# A Nanobody Against a Mycobacterial DUF3060 Protein

A phenylalanine sat on a strand in the middle of the site, with an aspartate and a lysine nearby. It belonged to our target, a DUF3060 domain-containing protein from Mycobacterium, and the binder was a 125-residue nanobody. Every structure and outcome here was predicted by computation, and none came from an assay.

Target sequence: MKLDGDNNTYTITGHCRRLEVFGSANRVTVDSADTISVFGDDNALIYHSGSPTINKTGNNNAVSQRSNAR

Starting nanobody: QVQLVESGGGSVQAGGSLRLSCAASGTTSLISHMGWFRQAPGKEREGVAALNVKTGKTYYADSVKGRFTVSLDNAKNTVYLQMNSLKPEDTALYYCAALARIPGSTSSTDHDMYWGQGTQVTVSA

Co-folded model of the target and the binder:
Amino acid sequence: MKLDGDNNTYTITGHCRRLEVFGSANRVTVDSADTISVFGDDNALIYHSGSPTINKTGNNNAVSQRSNAR
Amino acid sequence: QVQLVESGGGSVQAGGSLRLSCAASGTTSLISHMGWFRQAPGKEREGVAALNVKTGKTYYADSVKGRFTVSLDNAKNTVYLQMNSLKPEDTALYYCAALARIPGSTSSTDHDMYWGQGTQVTVSA
């Protein structure tokens, strides 16, 4: 899954083998992934489960795990 | 529909410099980002530097900030990586990559990543 844009909100359900986000100021939620890569600035990514390999290129990118909200 | 050809790898001593080049051909008008990745033996491939070809913004991994510079020559569709103050830890196979929109799509999810063949950079202590 490759995402390209700025100031977008993406919600990805299910498992993504490779999630690659290009751009800035994006908000991304995914259930799980094997690899999460971010290229840009000011992105916030949330995954719900798993232990993805995380690669960040740029500034102020956050990738964190959060359980699903009720 | 994008082809990438890398050049400029080699061996240098620590503190030295190298410049990598990556020429793109094919449907280059669809490229949104170009960049460099590297893979050292026993490690996973990691992003090194990337450039948004539309805006000119550049992005760097923390490990190379201040030492590496990515740039684009639009007339030649060529991206460069200037690597200064090289360290033994920079030893890796360096790959050029391009993110390009699938022809006819406007969706932010309809992109393909294209890779070069890789060029070896070896930095001796």

Numbering ran sequentially along each chain, without an antibody scheme. Each candidate was built on the running best, initially the starting nanobody.

## CDR2 and the target's glycines

The first candidate changed binder Tyr59 to Gln and Thr109 to Val. The tyrosine had lain across target Gly40, Asp41, Thr57 and Gly58, and the threonine against Met1 and Leu3. Following these changes, the binder was predicted to bind less tightly. No reliable pose emerged to explain why.

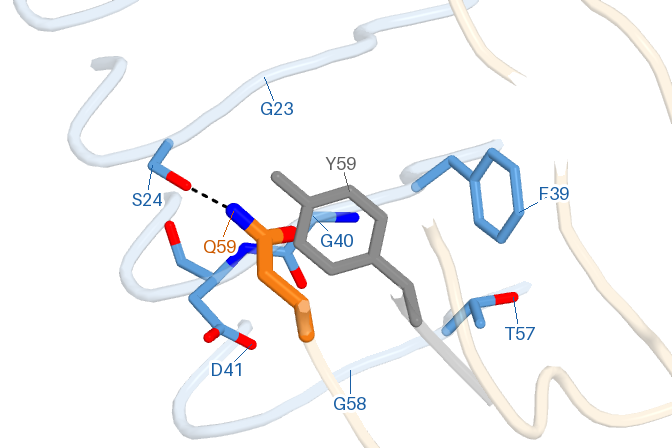
Tyr59 to Gln near target Gly40, Asp41 and Gly58, with the old side chain gray, the new one orange and target residues blue. Only one of the repeated predictions is pictured each time, with dashes for its possible hydrogen bonds; the text counts only contacts that most of the models share.

Next came binder Tyr59 to Phe with His111 to Tyr. The histidine had touched and hydrogen-bonded to target Asp4. Bearing these substitutions, the binder was expected to bind less strongly. Its placement was uncertain, so I could not blame the missing hydroxyl at 59 or the larger ring at 111.

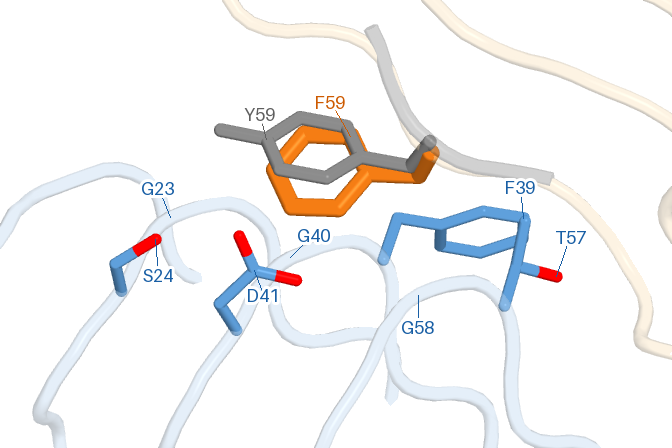
Tyr59 to Phe, laid onto the earlier pose, beside target Gly40, Asp41 and Thr57.

Binder Tyr59 to His was then paired with Ser32 to Asn, replacing another hydrogen-bond partner of target Asp4. The modelled complex was likely looser than with the running best, and its geometry was unresolved. Tyrosine may have suited the flat surface that glycines offer, but it was never changed alone.

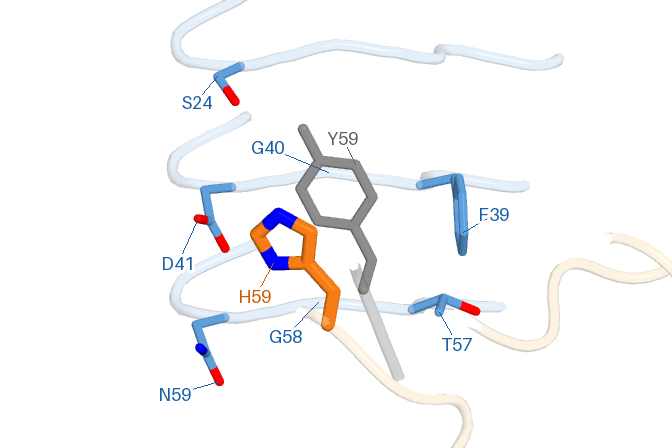
Tyr59 to His beside target Gly40, Asp41 and Gly58.

## The strands bearing Asp4 and Phe22

Another candidate changed binder Leu99 to Tyr and His111 to Asp. The leucine had touched target Lys2, Asp4 and Phe22, and the histidine Asp4. This variant was computed to engage the target about as strongly as the running best, and was not kept. The pose shifted: Tyr99 met target Glu20 and Phe22, while Asp111 found no lasting partner. Binder Ser32 switched to target Lys2, His33 bonded to Asp4, and Tyr59 lost Asp41 and Thr57. Gains and losses may have cancelled.

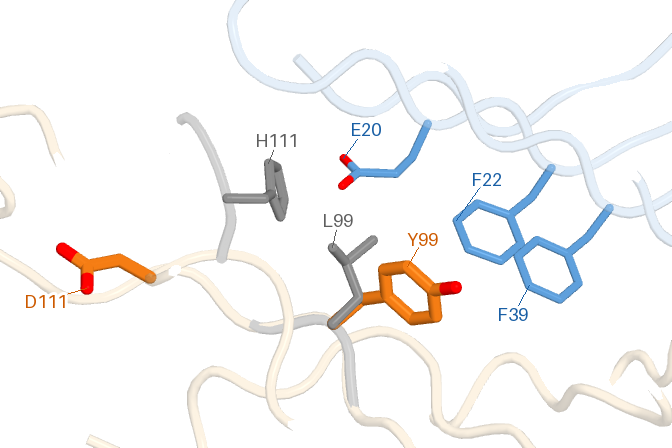
Leu99 to Tyr and His111 to Asp, with the old binder laid onto the new pose, and target Glu20, Phe22 and Phe39.

Then both binder histidines changed, His33 to Phe and His111 to Ile. They had rested on target Phe22 and Asp4, respectively. Following these changes, the binder was predicted to bind far more tightly, and became the running best. Phe33 stayed on Phe22, and Ile111 lay along target Lys2, Leu3 and Asp4. Nonpolar packing from either or both probably outweighed the lost contacts, including a backbone hydrogen bond between binder Ser108 and target Asp4.

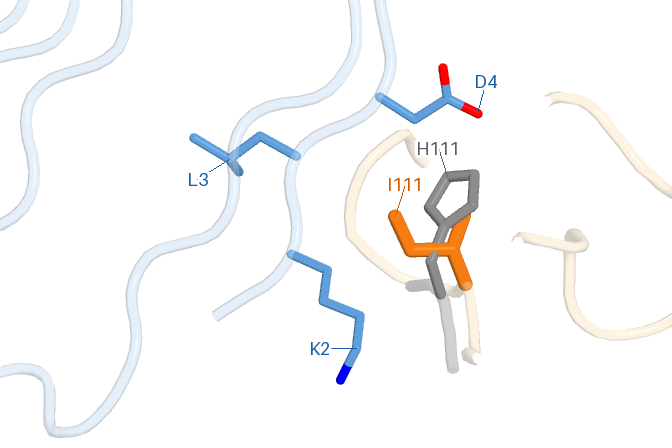
His111 to Ile beside target Lys2, Leu3 and Asp4.

On that background came binder Ala50 to Gln and Leu99 to Val. The alanine had grazed target Phe39 and Thr57, while the leucine covered Asp4 and Phe22. With these substitutions, expected binding was much weaker. No dependable pose resulted, though valine's shorter reach or glutamine's polarity was a plausible cause.

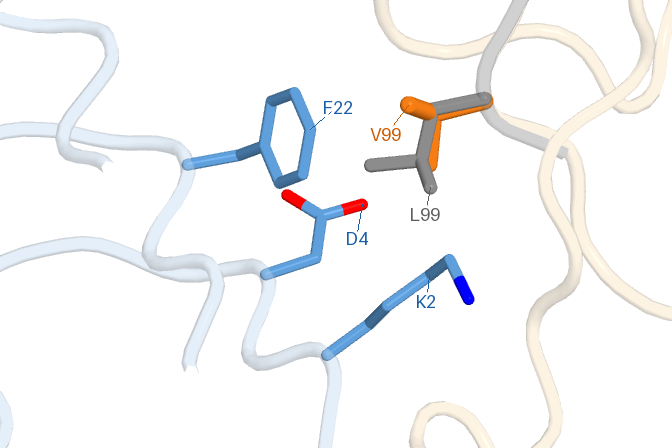
Leu99 to Val, laid onto the earlier pose, near target Lys2, Asp4 and Phe22.

Binder Phe33 to Ile and Leu99 to Ile altered two side chains that shared target Phe22. The computed complex was likely far looser than with the running best. Its structure was uncertain, but isoleucine, which branches near the backbone, may have fitted poorly around that ring.

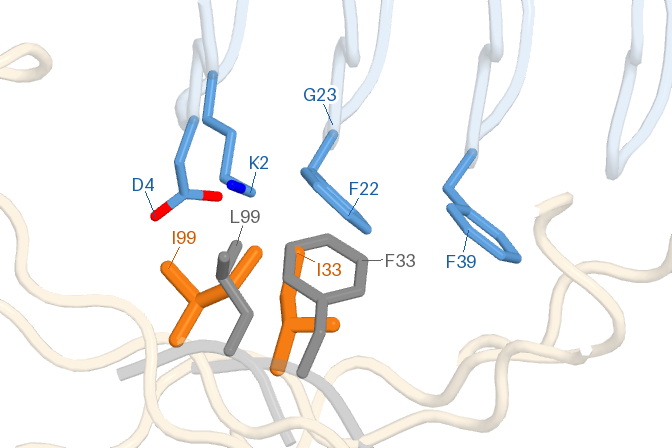
Leu99 to Ile and Phe33 to Ile around target Asp4 and Phe22.

## Phe39 and the surrounding charges

The next candidate combined binder Ser32 to Arg, Ala50 to Met and Thr109 to Ser. The serine had hydrogen-bonded to target Asp4, the alanine had brushed Phe39 and Thr57, and the threonine had skimmed Lys2 and Leu3. This variant was predicted to engage the target more strongly, and all three changes were carried forward. Arg32 formed a salt bridge with Asp4, and Met50 reached Phe39. Ser109 held no steady contact, and binder Ile111 lost target Leu3. Charge pairing and methionine's longer nonpolar chain could each have helped.

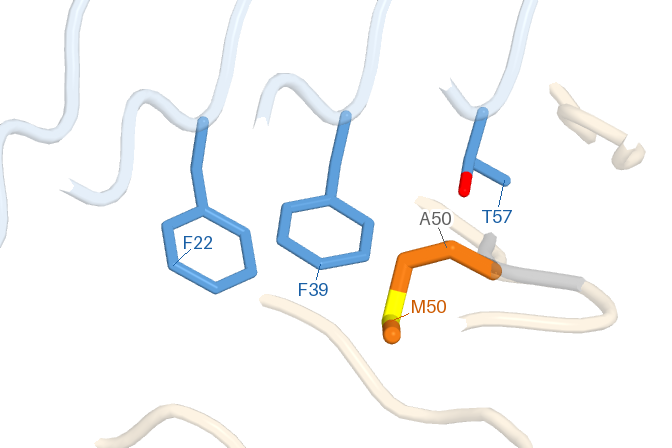
Ala50 to Met beside target Phe22, Phe39 and Thr57.

Binder Phe33 to His and Met50 to Ala arrived with Asp112 to Lys. The old residues had met target Phe22, Phe39 and, faintly, Lys2, respectively. Following these changes, the binder was expected to bind far less tightly. His33 kept Phe22 and hydrogen-bonded to target Asp4, and binder Ser108 regained its backbone bond, but Ala50 and Lys112 lacked stable contacts. The added hydrogen bonds apparently could not replace nonpolar packing, although the charge reversal may also have mattered.

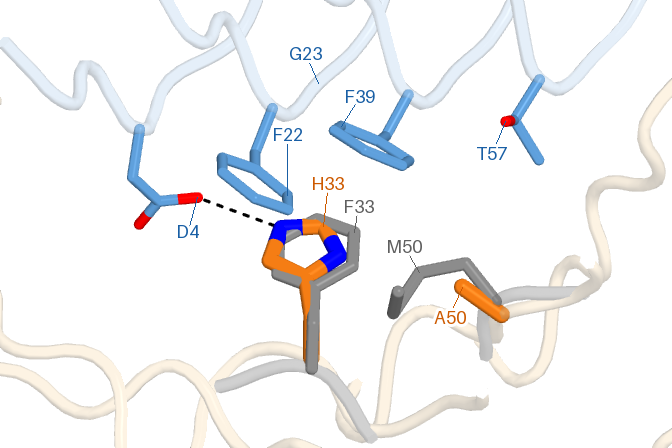
Phe33 to His and Met50 to Ala near target Asp4, Phe22 and Phe39.

Then came binder Lys57 to Gln and Leu99 to Gly. The lysine had formed a salt bridge with target Asp41, and the leucine had leaned on Asp4 and Phe22. Bearing this pair, the binder was computed to bind much less strongly. It could not be placed reliably; losing the charge, the leucine side chain or both probably hurt.

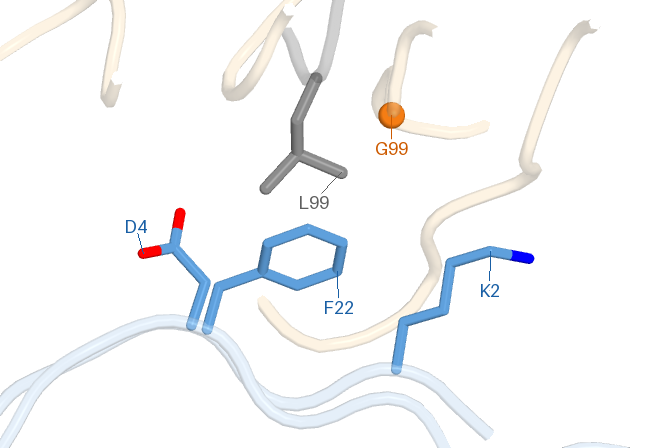
Leu99 to Gly near target Lys2, Asp4 and Phe22.

## CDR1 and its neighbours over Phe22

Binder Phe33 to Leu replaced the ring on target Phe22, while Ser109 to Leu replaced a residue without a regular partner. The predicted complex was likely far looser than with the running best. Leu33 still touched Phe22, and Leu109 only grazed target Lys2 and Leu3. Leucine perhaps made a poor substitute for a flat aromatic face.

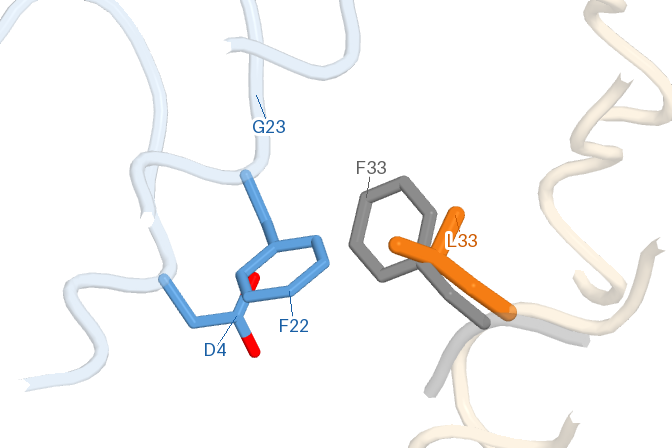
Phe33 to Leu beside target Asp4, Phe22 and Gly23.

Next were binder Arg32 to Ser and Ile111 to Tyr. The arginine had paired with target Asp4, and the isoleucine had touched Lys2 and Asp4. In the model, this variant engaged the target far less strongly. Ser32 hydrogen-bonded to Asp4, and Tyr111 kept isoleucine's partners. The lost salt bridge was one suspect, and tyrosine's bulk another.

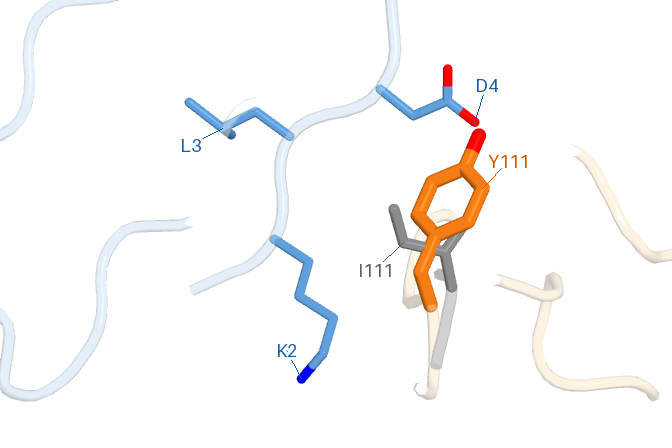
Ile111 to Tyr beside target Lys2, Leu3 and Asp4.

Binder Ile111 to Tyr appeared again with Phe33 to Arg and Thr106 to Ser. The phenylalanine had covered target Phe22, while the threonine had no consistent contact. Following these changes, predicted binding was less tight. Arg33 touched Phe22 and formed a salt bridge with target Asp4, Tyr111 met Lys2 and Asp4, and Ser106 stayed unengaged. These contacts did not explain the decline.

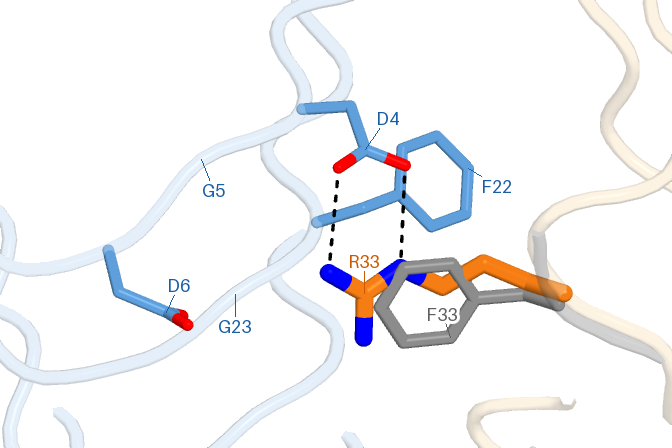
Phe33 to Arg near target Asp4, Asp6 and Phe22.

Binder Phe33 to Met and Tyr59 to Asn exchanged the rings lying on target Phe22 and the glycine patch. With both substitutions, the binder was expected to bind much less strongly. Met33 retained Phe22, while the new asparagine touched target Gly40, Thr57 and Gly58 and hydrogen-bonded to Asp41. The partners survived, so the loss may have come from giving up broad, rigid rings.

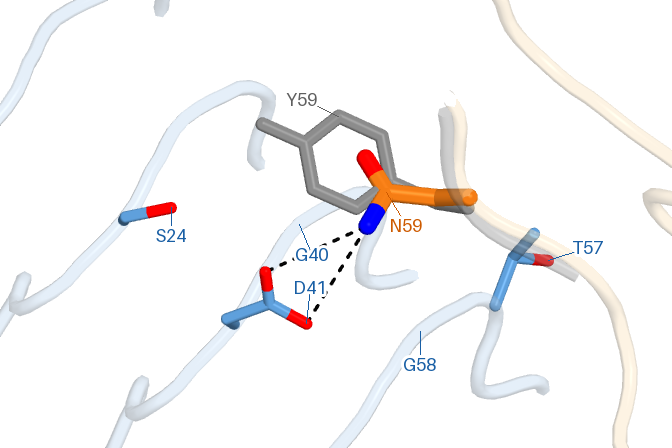
Tyr59 to Asn beside target Gly40, Asp41, Thr57 and Gly58.

Another candidate changed binder Phe33 to Trp, again over target Phe22, and Lys54 to Arg, where the lysine had lacked a stable partner. The modelled complex was likely tighter, and this became the running best. Trp33 spread over target Phe22 and Gly23 and hydrogen-bonded to Asp4, while Arg54 formed a salt bridge with Asp6. Tryptophan offered both an aromatic face and a hydrogen-bond donor, though the arginine could equally have supplied the gain.

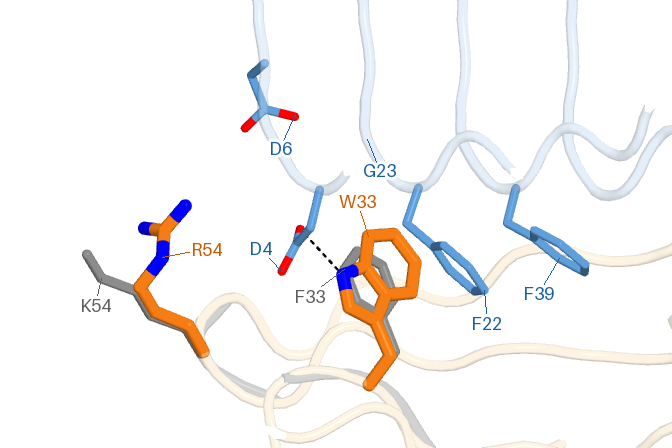
Phe33 to Trp and Lys54 to Arg near target Asp4, Asp6, Phe22 and Gly23.

Binder Trp33 to Ile came with Met50 to Gln. The tryptophan had contacted target Asp4, Phe22 and Gly23, and the methionine both Phe22 and Phe39. This variant was predicted to engage the target far less strongly than the running best. No trustworthy pose emerged, but a smaller residue at 33 and a polar one at 50 plausibly covered those rings poorly.

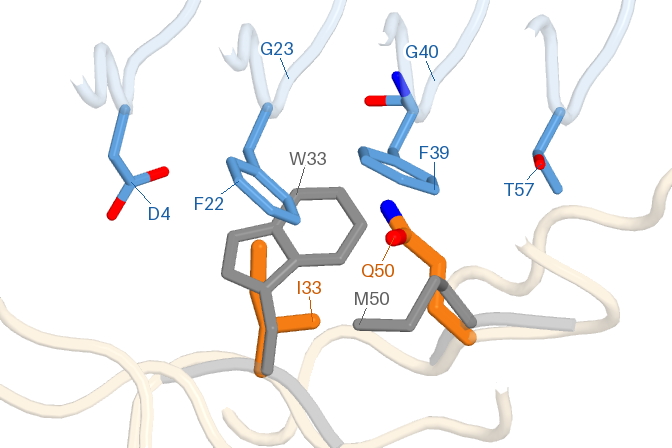
Met50 to Gln and Trp33 to Ile near target Asp4, Phe22 and Phe39.

## The whole interface

The overall best carried Ser32 to Arg, His33 to Trp, Ala50 to Met, Lys54 to Arg, Thr109 to Ser and His111 to Ile. It was predicted to bind far better than the start, with a confidently modelled interface, although binder Arg45 sat near the like-charged target Arg18.

Best sequence: QVQLVESGGGSVQAGGSLRLSCAASGTTSLIRWMGWFRQAPGKEREGVAMLNVRTGKTYYADSVKGRFTVSLDNAKNTVYLQMNSLKPEDTALYYCAALARIPGSTSSSDIDMYWGQGTQVTVSA

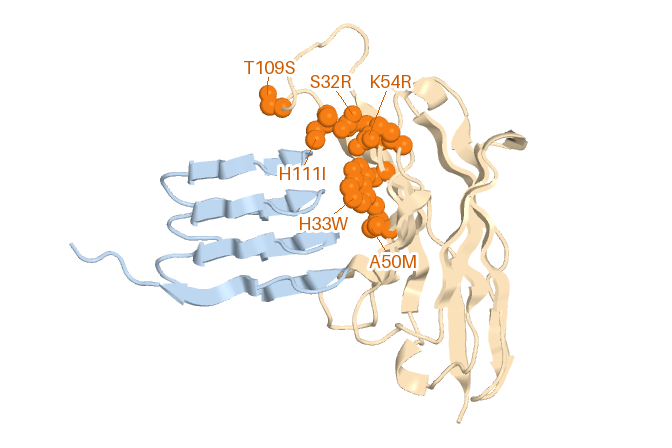
The whole final complex, with the target pale blue, the binder pale orange and side chains differing from the start as orange spheres.

What did this target want? Because changes always came in groups, each preference remained an inference. The predictions favored nonpolar cover for target Phe22 and Phe39: a large aromatic at binder position 33, methionine at 50 and leucine at 99, alongside the unchanged Phe37 and Met113. They favored isoleucine at 111 against target Lys2, and arginines at 32 and 54 facing target Asp4 and Asp6. They also favored keeping binder Tyr59 over the glycines, where binder Tyr60 and Lys65 hydrogen-bonded to the backbone of target Gly58.

The choices to avoid, by these predictions, were a nonaromatic residue at 33, a shortened or beta-branched one at 99, glutamine at 50, tyrosine at 111 and replacement of Tyr59.